Researcher: The surface this minibinder covers is mostly helical, with aromatic and small hydrophobic side chains bordered by charges. It belongs to a DUF3791 domain-containing protein from Eubacteriales.

Target: MNKINEYKMAMISIFEEKYGWSEIQAQKAIKDYDFQNAVKKCNYVALHDDPEVWVDAIYDWVNNRHELLEM

Starting binder: SALEDLAKRIQIVEAFIEQVEGLGLTEKQQRVIDRQYKFVESAYEKAIAAKEKADDPDDPDYELYLAYVAYVRFLLEQLMIFLWELFKKKQQ

Predicted starting complex, target first:
């Protein structure tokens, strides 16, 4: 399993434990933020932060965007 | 230089944040902006640190510097997406 997949699995686990999300919800949020392309294009520097840091940021970003689009 | 270009882009984004904040934000909206800006700030500081350590373009720290420059650009793009959507919503 490559570094990105290991990191994503950790993020998914934290989404499930901390926010009660399903794996499908977690995977969609990671995709909507475009996290995987950012990691690849930036020579993996995003992975220097802990996965929980990214989970919290993506959770807020995605949920607030969803609320804005529905209003 | 790339750092000078980033500093200018950050200043533009900061000015836009002030404009959007002036329109009145919910606590949740403000939290998103604050978190994304912290990522920008942290990545920018790491880019500076890496550049200061690099002796020449063949130094691994120079490659790290370029990677953090690209990372700052990505983070600014994500922040701008949110800010722009928020700004447009407030104008409707």
């Amino acid at each position: 399993m490559n570094k990105i997949n290991e990191y994503k699995m950790a993020m998914i686990s934290i989404f499930e434990e901390k926010y009660g999300w399903s794996e499908i919800q977690a995977q969609k949020a990671i995709k909507d933020y475009d996290f995987q392309n950012a990691v690849k294009k930036c020579n993996y520097v995003a992975l220097h932060d802990d996965p929980e840091v990214w989970v919290d940021a993506i959770y807020d970003w995605v949920n607030n965007r969803h609320e804005l689009l529905e209003m | 230089s790339a750092l000078e270009d980033l500093a200018k882009r950050i200043q533009i984004v900061e000015a836009f944040i002030e404009q959007v904040e002036g329109l009145g934000l919910t606590e949740k909206q403000q939290r998103v902006i604050d978190r994304q800006y912290k990522f920008v700030e942290s990545a920018y500081e790491k880019a500076i640190a890496a550049k200061e350590k690099a002796d020449d373009p063949d130094d691994p720290d120079y490659e790290l510097y370029l990677a953090y420059v690209a990372y700052v650009r990505f983070l600014l793009e994500q922040l701008m997406i949110f800010l722009w959507e928020l700004f447009k919503k407030k104008q409707q």

Modeller: The binder meets it with helices 2 and 3. All structures and outcomes here are computed, so they are plausible predictions that no measurement has checked. Each trial edits the binder and is compared with the working design, the best so far.

Researcher: What does F74M do, in helix 3?

Modeller: It is predicted to be damaging. F74 rests against target Y33 and A38, whereas methionine leaves the binder without a reliable placement. A flexible chain may be a poor substitute for the flat ring.

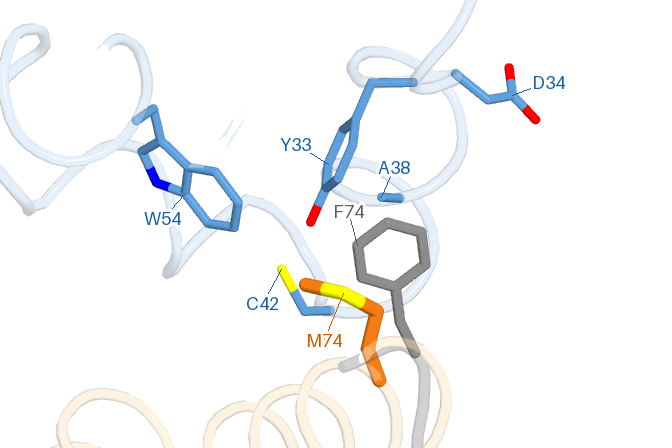
F74M near target Y33, A38 and W54, with the old side chain gray, the new one orange and target residues blue. Dashes in these pictures mark polar contacts in a single prediction; the discussion ignores those that don't recur across predictions.

Researcher: And E85D, further along that helix?

Modeller: Computed binding goes up, and D85 enters the working design. It keeps the salt bridge to target R65 but no longer packs against it. The shorter acid may hold that charge pair with less flexibility to lose.

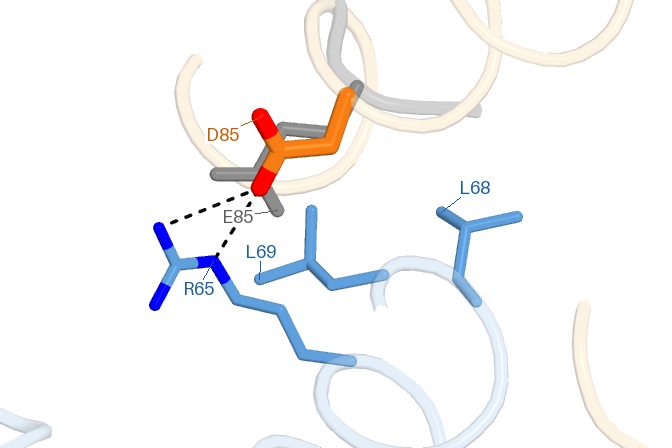
E85D beside target R65 and L68.

Researcher: What about F39L+Y71L, one in each contacting helix?

Modeller: The pair scores far above the working design, and both are kept. Residue 39 shifts from target V53 and A57 to W54, while L71 retains the tyrosine's partners, target C42, V45, A46 and W54. Leucines may fit this hydrophobic patch more closely than rings, though their separate effects are unknown.

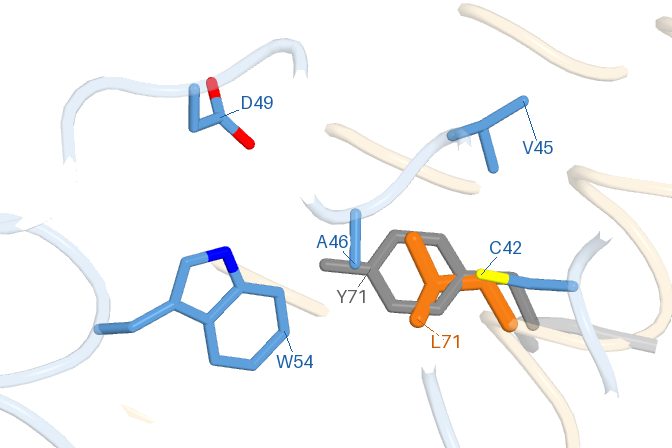
Y71L among target C42, V45, A46 and W54.

Researcher: How does K46R+Q91T fare?

Modeller: It is predicted to be tolerated, without gain, so neither is kept. Arginine preserves the salt bridge from helix 2 to target D49, and neither residue at 91 makes a lasting contact.

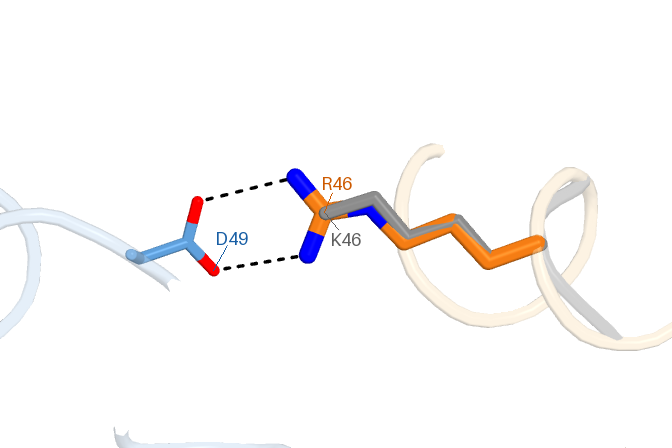
K46R beside target D49.

Researcher: Q29R, in helix 2?

Modeller: Computed binding hardly moves, and Q29 stays. Glutamine grazes target N64 and L68; arginine settles against L68. Binder R31 and Q36 lose some contact, perhaps cancelling any benefit.

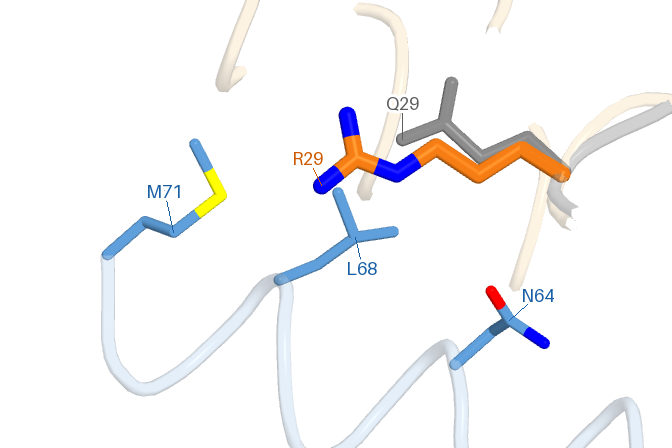
Q29R near target N64, L68 and M71.

Researcher: What happens with Q36L, in the same helix?

Modeller: The calculation disfavors it. Q36 lies against target Y33 and W61, hydrogen bonding to Y33 and the backbone of A57. Leucine cannot form those bonds and only brushes the rings, suggesting that this site needs the amide.

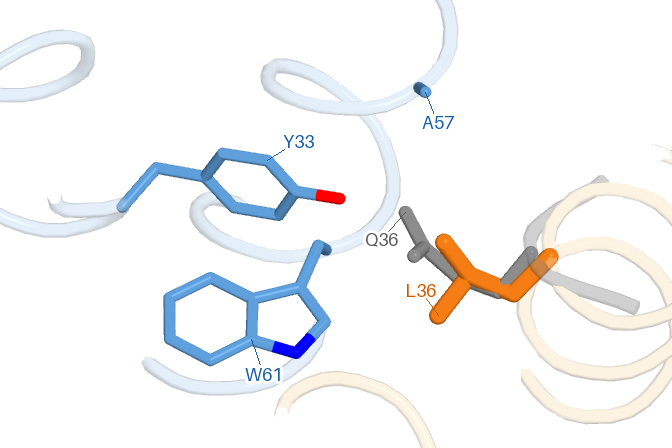
Q36L among target Y33, A57 and W61.

Researcher: And Q36K+D85E?

Modeller: It scores far below the working design. No dependable complex emerges, so the new contacts cannot be read. Lysine replaces the amide with a charge beside the target's rings, and glutamate undoes an earlier gain opposite target R65. Both could contribute.

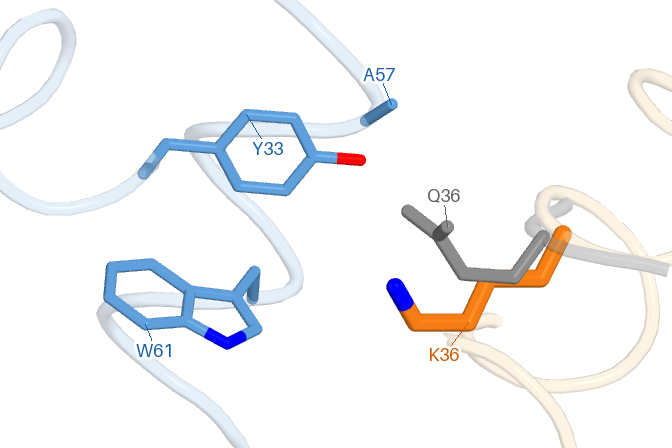
Q36K with target Y33, A57 and W61.

Researcher: Q36A+K89R?

Modeller: Computed binding goes down sharply. Alanine gives up all of glutamine's contacts. In helix 3, R89 still lies on target L68 and M71, moving its hydrogen bond from the backbone of M71 to that of L68. The emptied site at 36 is the likelier cause, though this trial cannot separate them.

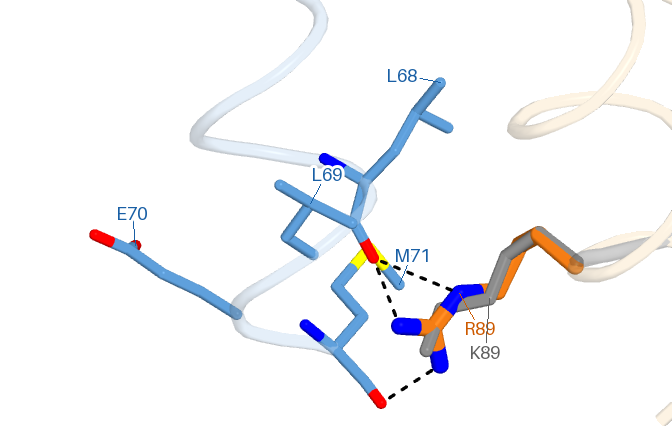
K89R near target L68 and M71.

Researcher: What does V32A do, in helix 2?

Modeller: It is predicted to be advantageous and joins the working design. Valine touches target D60, W61 and N64; alanine touches only D60. However, binder K28 gains a backbone hydrogen bond with target N64 and a salt bridge to E67, and binder R35 bonds to target Y19. Less bulk may let the helix seat better.

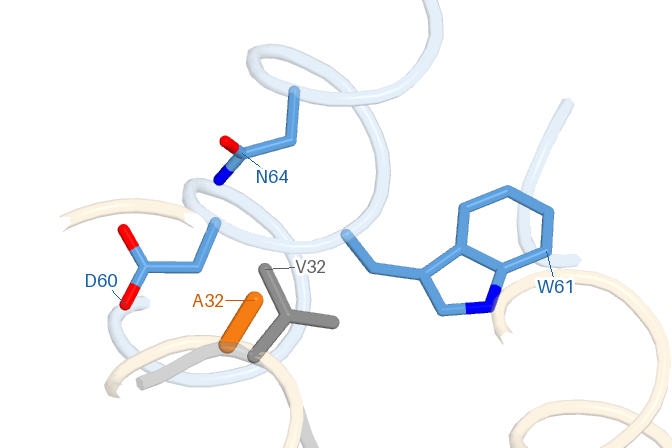
V32A facing target D60, W61 and N64.

Researcher: E41I, also in helix 2?

Modeller: It scores level with the working design and is set aside. Neither side chain engages the target steadily, which probably explains the indifference.

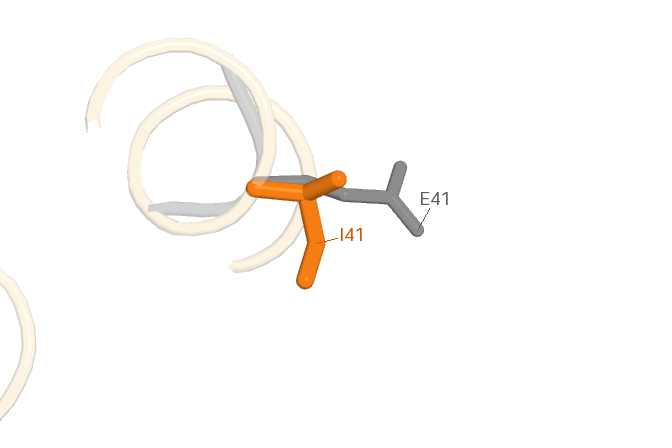
E41I, with no target residue near enough to draw.

Researcher: How about R35N+Y68L?

Modeller: The pair is disfavored by the calculation. Asparagine hydrogen bonds to target D60 but loses arginine's salt bridge there, along with its bonds to Y19 and the D56 backbone. In helix 3, L68 keeps tyrosine's contact with target V45 but loses its hydrogen bond to H48. Either loss could matter.

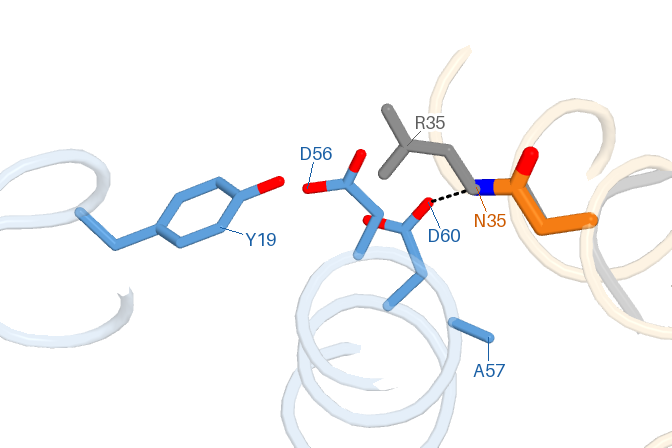
R35N near target Y19, D56, A57 and D60.

Researcher: L64E, in helix 3?

Modeller: Computed binding is about unchanged, so L64 remains. Leucine only skims target V45 and H48, and glutamate finds no stable partner. There seems little to lose at this edge.

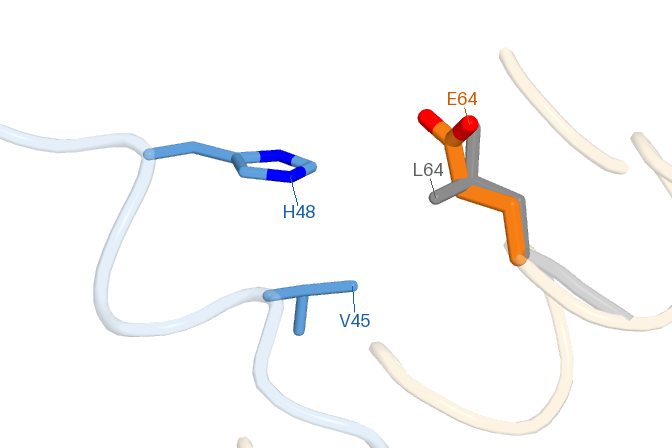
L64E near target V45 and H48.

Researcher: What comes of K46M+F74Y?

Modeller: Together they are predicted to be damaging. Methionine removes the salt bridge to target D49. Tyrosine adds hydrogen bonds to the backbone of target Y33 and D34, but packing is lost against D34 and between binder L71 and target A46. The missing charge or the added hydroxyl could be responsible.

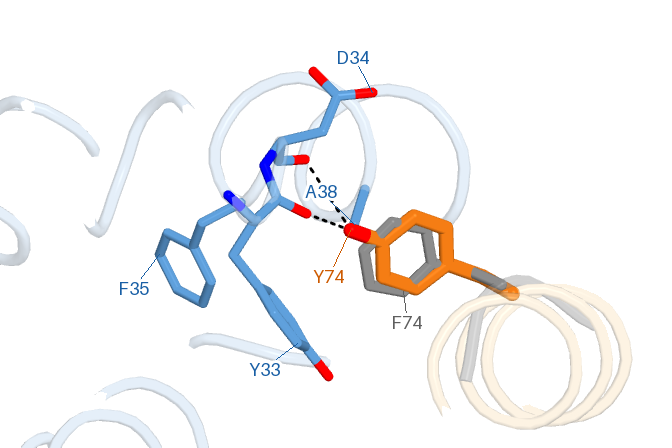
F74Y beside target Y33, D34 and A38.

Researcher: And L64M?

Modeller: It is tolerated in the prediction, with no advantage, and is not adopted. Methionine makes fuller contact with target H48 than leucine does, apparently too peripheral to matter.

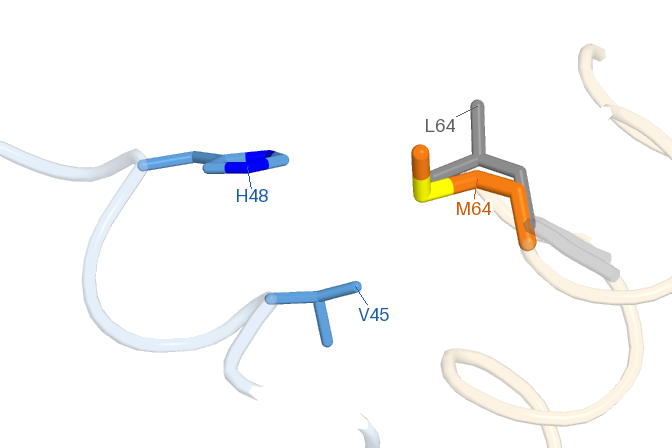
L64M near target V45 and H48.

Researcher: F82N, in helix 3?

Modeller: It scores below the working design. The ring covers target W61, N64 and R65. Asparagine hydrogen bonds to N64 and the W61 backbone but packs only against W61, and the bonds that binder K28 and R35 gained with V32A disappear. Broad nonpolar coverage appears more valuable here than new hydrogen bonds.

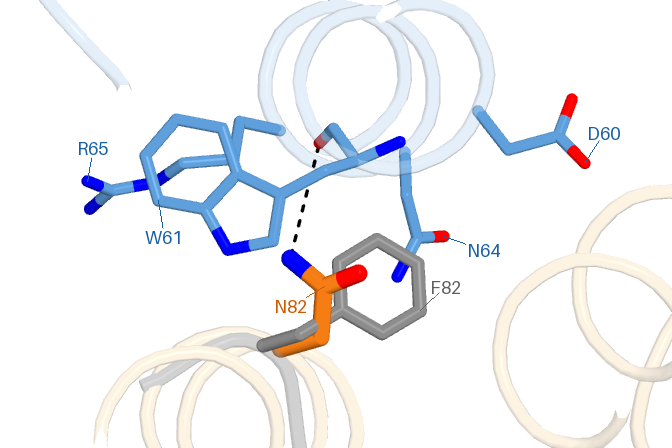
F82N among target W61, N64 and R65.

Researcher: What about Q78T, a turn earlier?

Modeller: The calculation is neutral, and Q78 stays. Threonine keeps the packing on target Y33 and W61 and the backbone bond with W61. Glutamine's hydrogen bond to the Y33 backbone goes, as does binder K89's to the backbone of target M71, so both look dispensable.

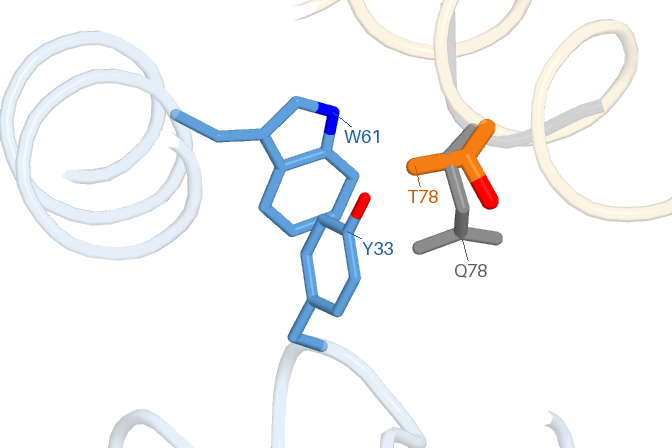
Q78T beside target Y33 and W61.

Researcher: A70S, in the same helix?

Modeller: It scores about the same and is not carried forward. Alanine scarcely reaches target K41 and C42, while serine leans on C42, seemingly too small a change to register.

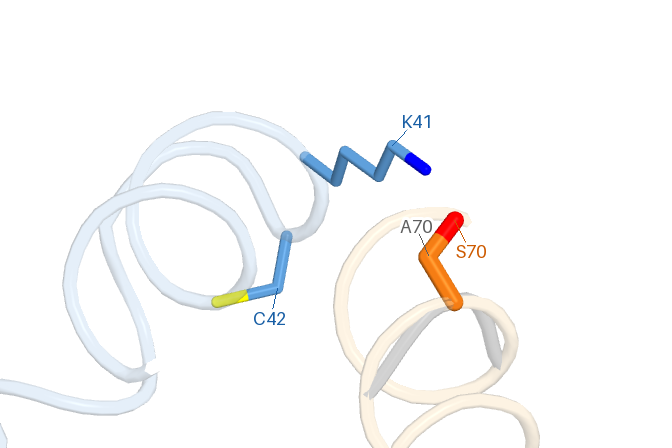
A70S near target K41 and C42.

Researcher: And Q78L+K89M?

Modeller: Computed binding goes down. L78 still packs on target Y33 and W61, and M89 on target L68 and M71, but the hydrogen bonds to the Y33 and M71 backbones vanish. Q78T loses those harmlessly, so the contacts leave this drop unexplained.

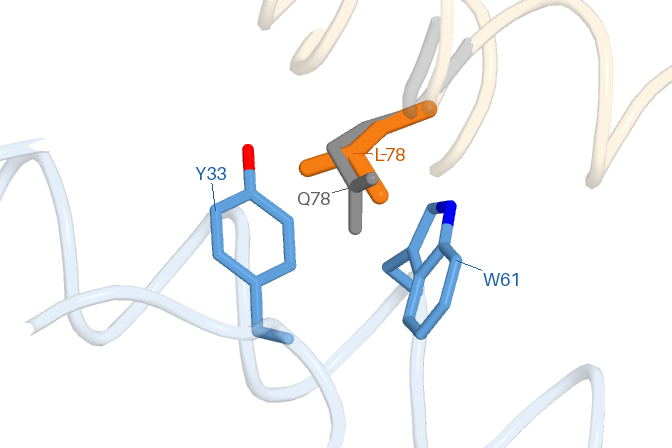
Q78L beside target Y33 and W61.

Researcher: What does F74I do?

Modeller: It is disfavored by the calculation. Isoleucine keeps target A38 and picks up K41, but leaves Y33 and D34. As with methionine, the result suggests that the flat ring suits this spot better than an aliphatic chain.

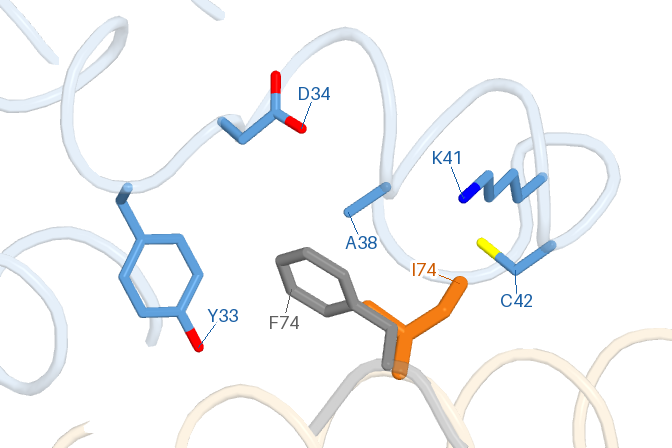
F74I among target Y33, D34, A38 and K41.

Researcher: Which design comes out best overall?

Modeller: The one carrying V32A+F39L+Y71L+E85D, which scores far above the start and has a confidently predicted interface.

Final binder: SALEDLAKRIQIVEAFIEQVEGLGLTEKQQRAIDRQYKLVESAYEKAIAAKEKADDPDDPDYELYLAYVALVRFLLEQLMIFLWDLFKKKQQ

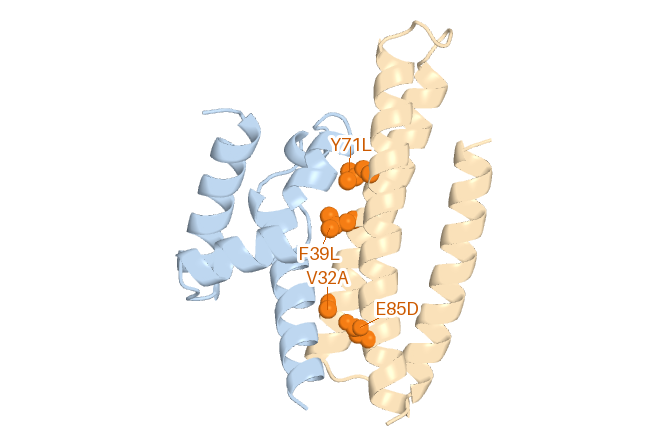
The final complex, with the target pale blue, the binder pale orange and side chains that differ from the start as orange spheres.

Researcher: So what does this target want from a binder?

Modeller: The predictions favor a hydrophobic core with specific polar partners. On the binder, that means leucines at 39 and 71, tested only together, against target W54, and phenylalanines at 74 and 82, over target Y33 and W61 respectively. Glutamine suits 36, where it bonds to target Y33 and the A57 backbone. Position 32 does better small, and 78 accepts glutamine or threonine.

For charges, the predictions favor aspartate at 85 opposite target R65. The best design also places binder K28 against target E67, R31 and R35 against D60, and K46 against D49, although none of these bridges is tested alone.

The edits tried at binder positions 29, 41, 64, 70 and 91 offer no predicted gain. The calculation argues against replacing Q36, exchanging F74 for an aliphatic chain, or trading the ring at 82 for a small polar group.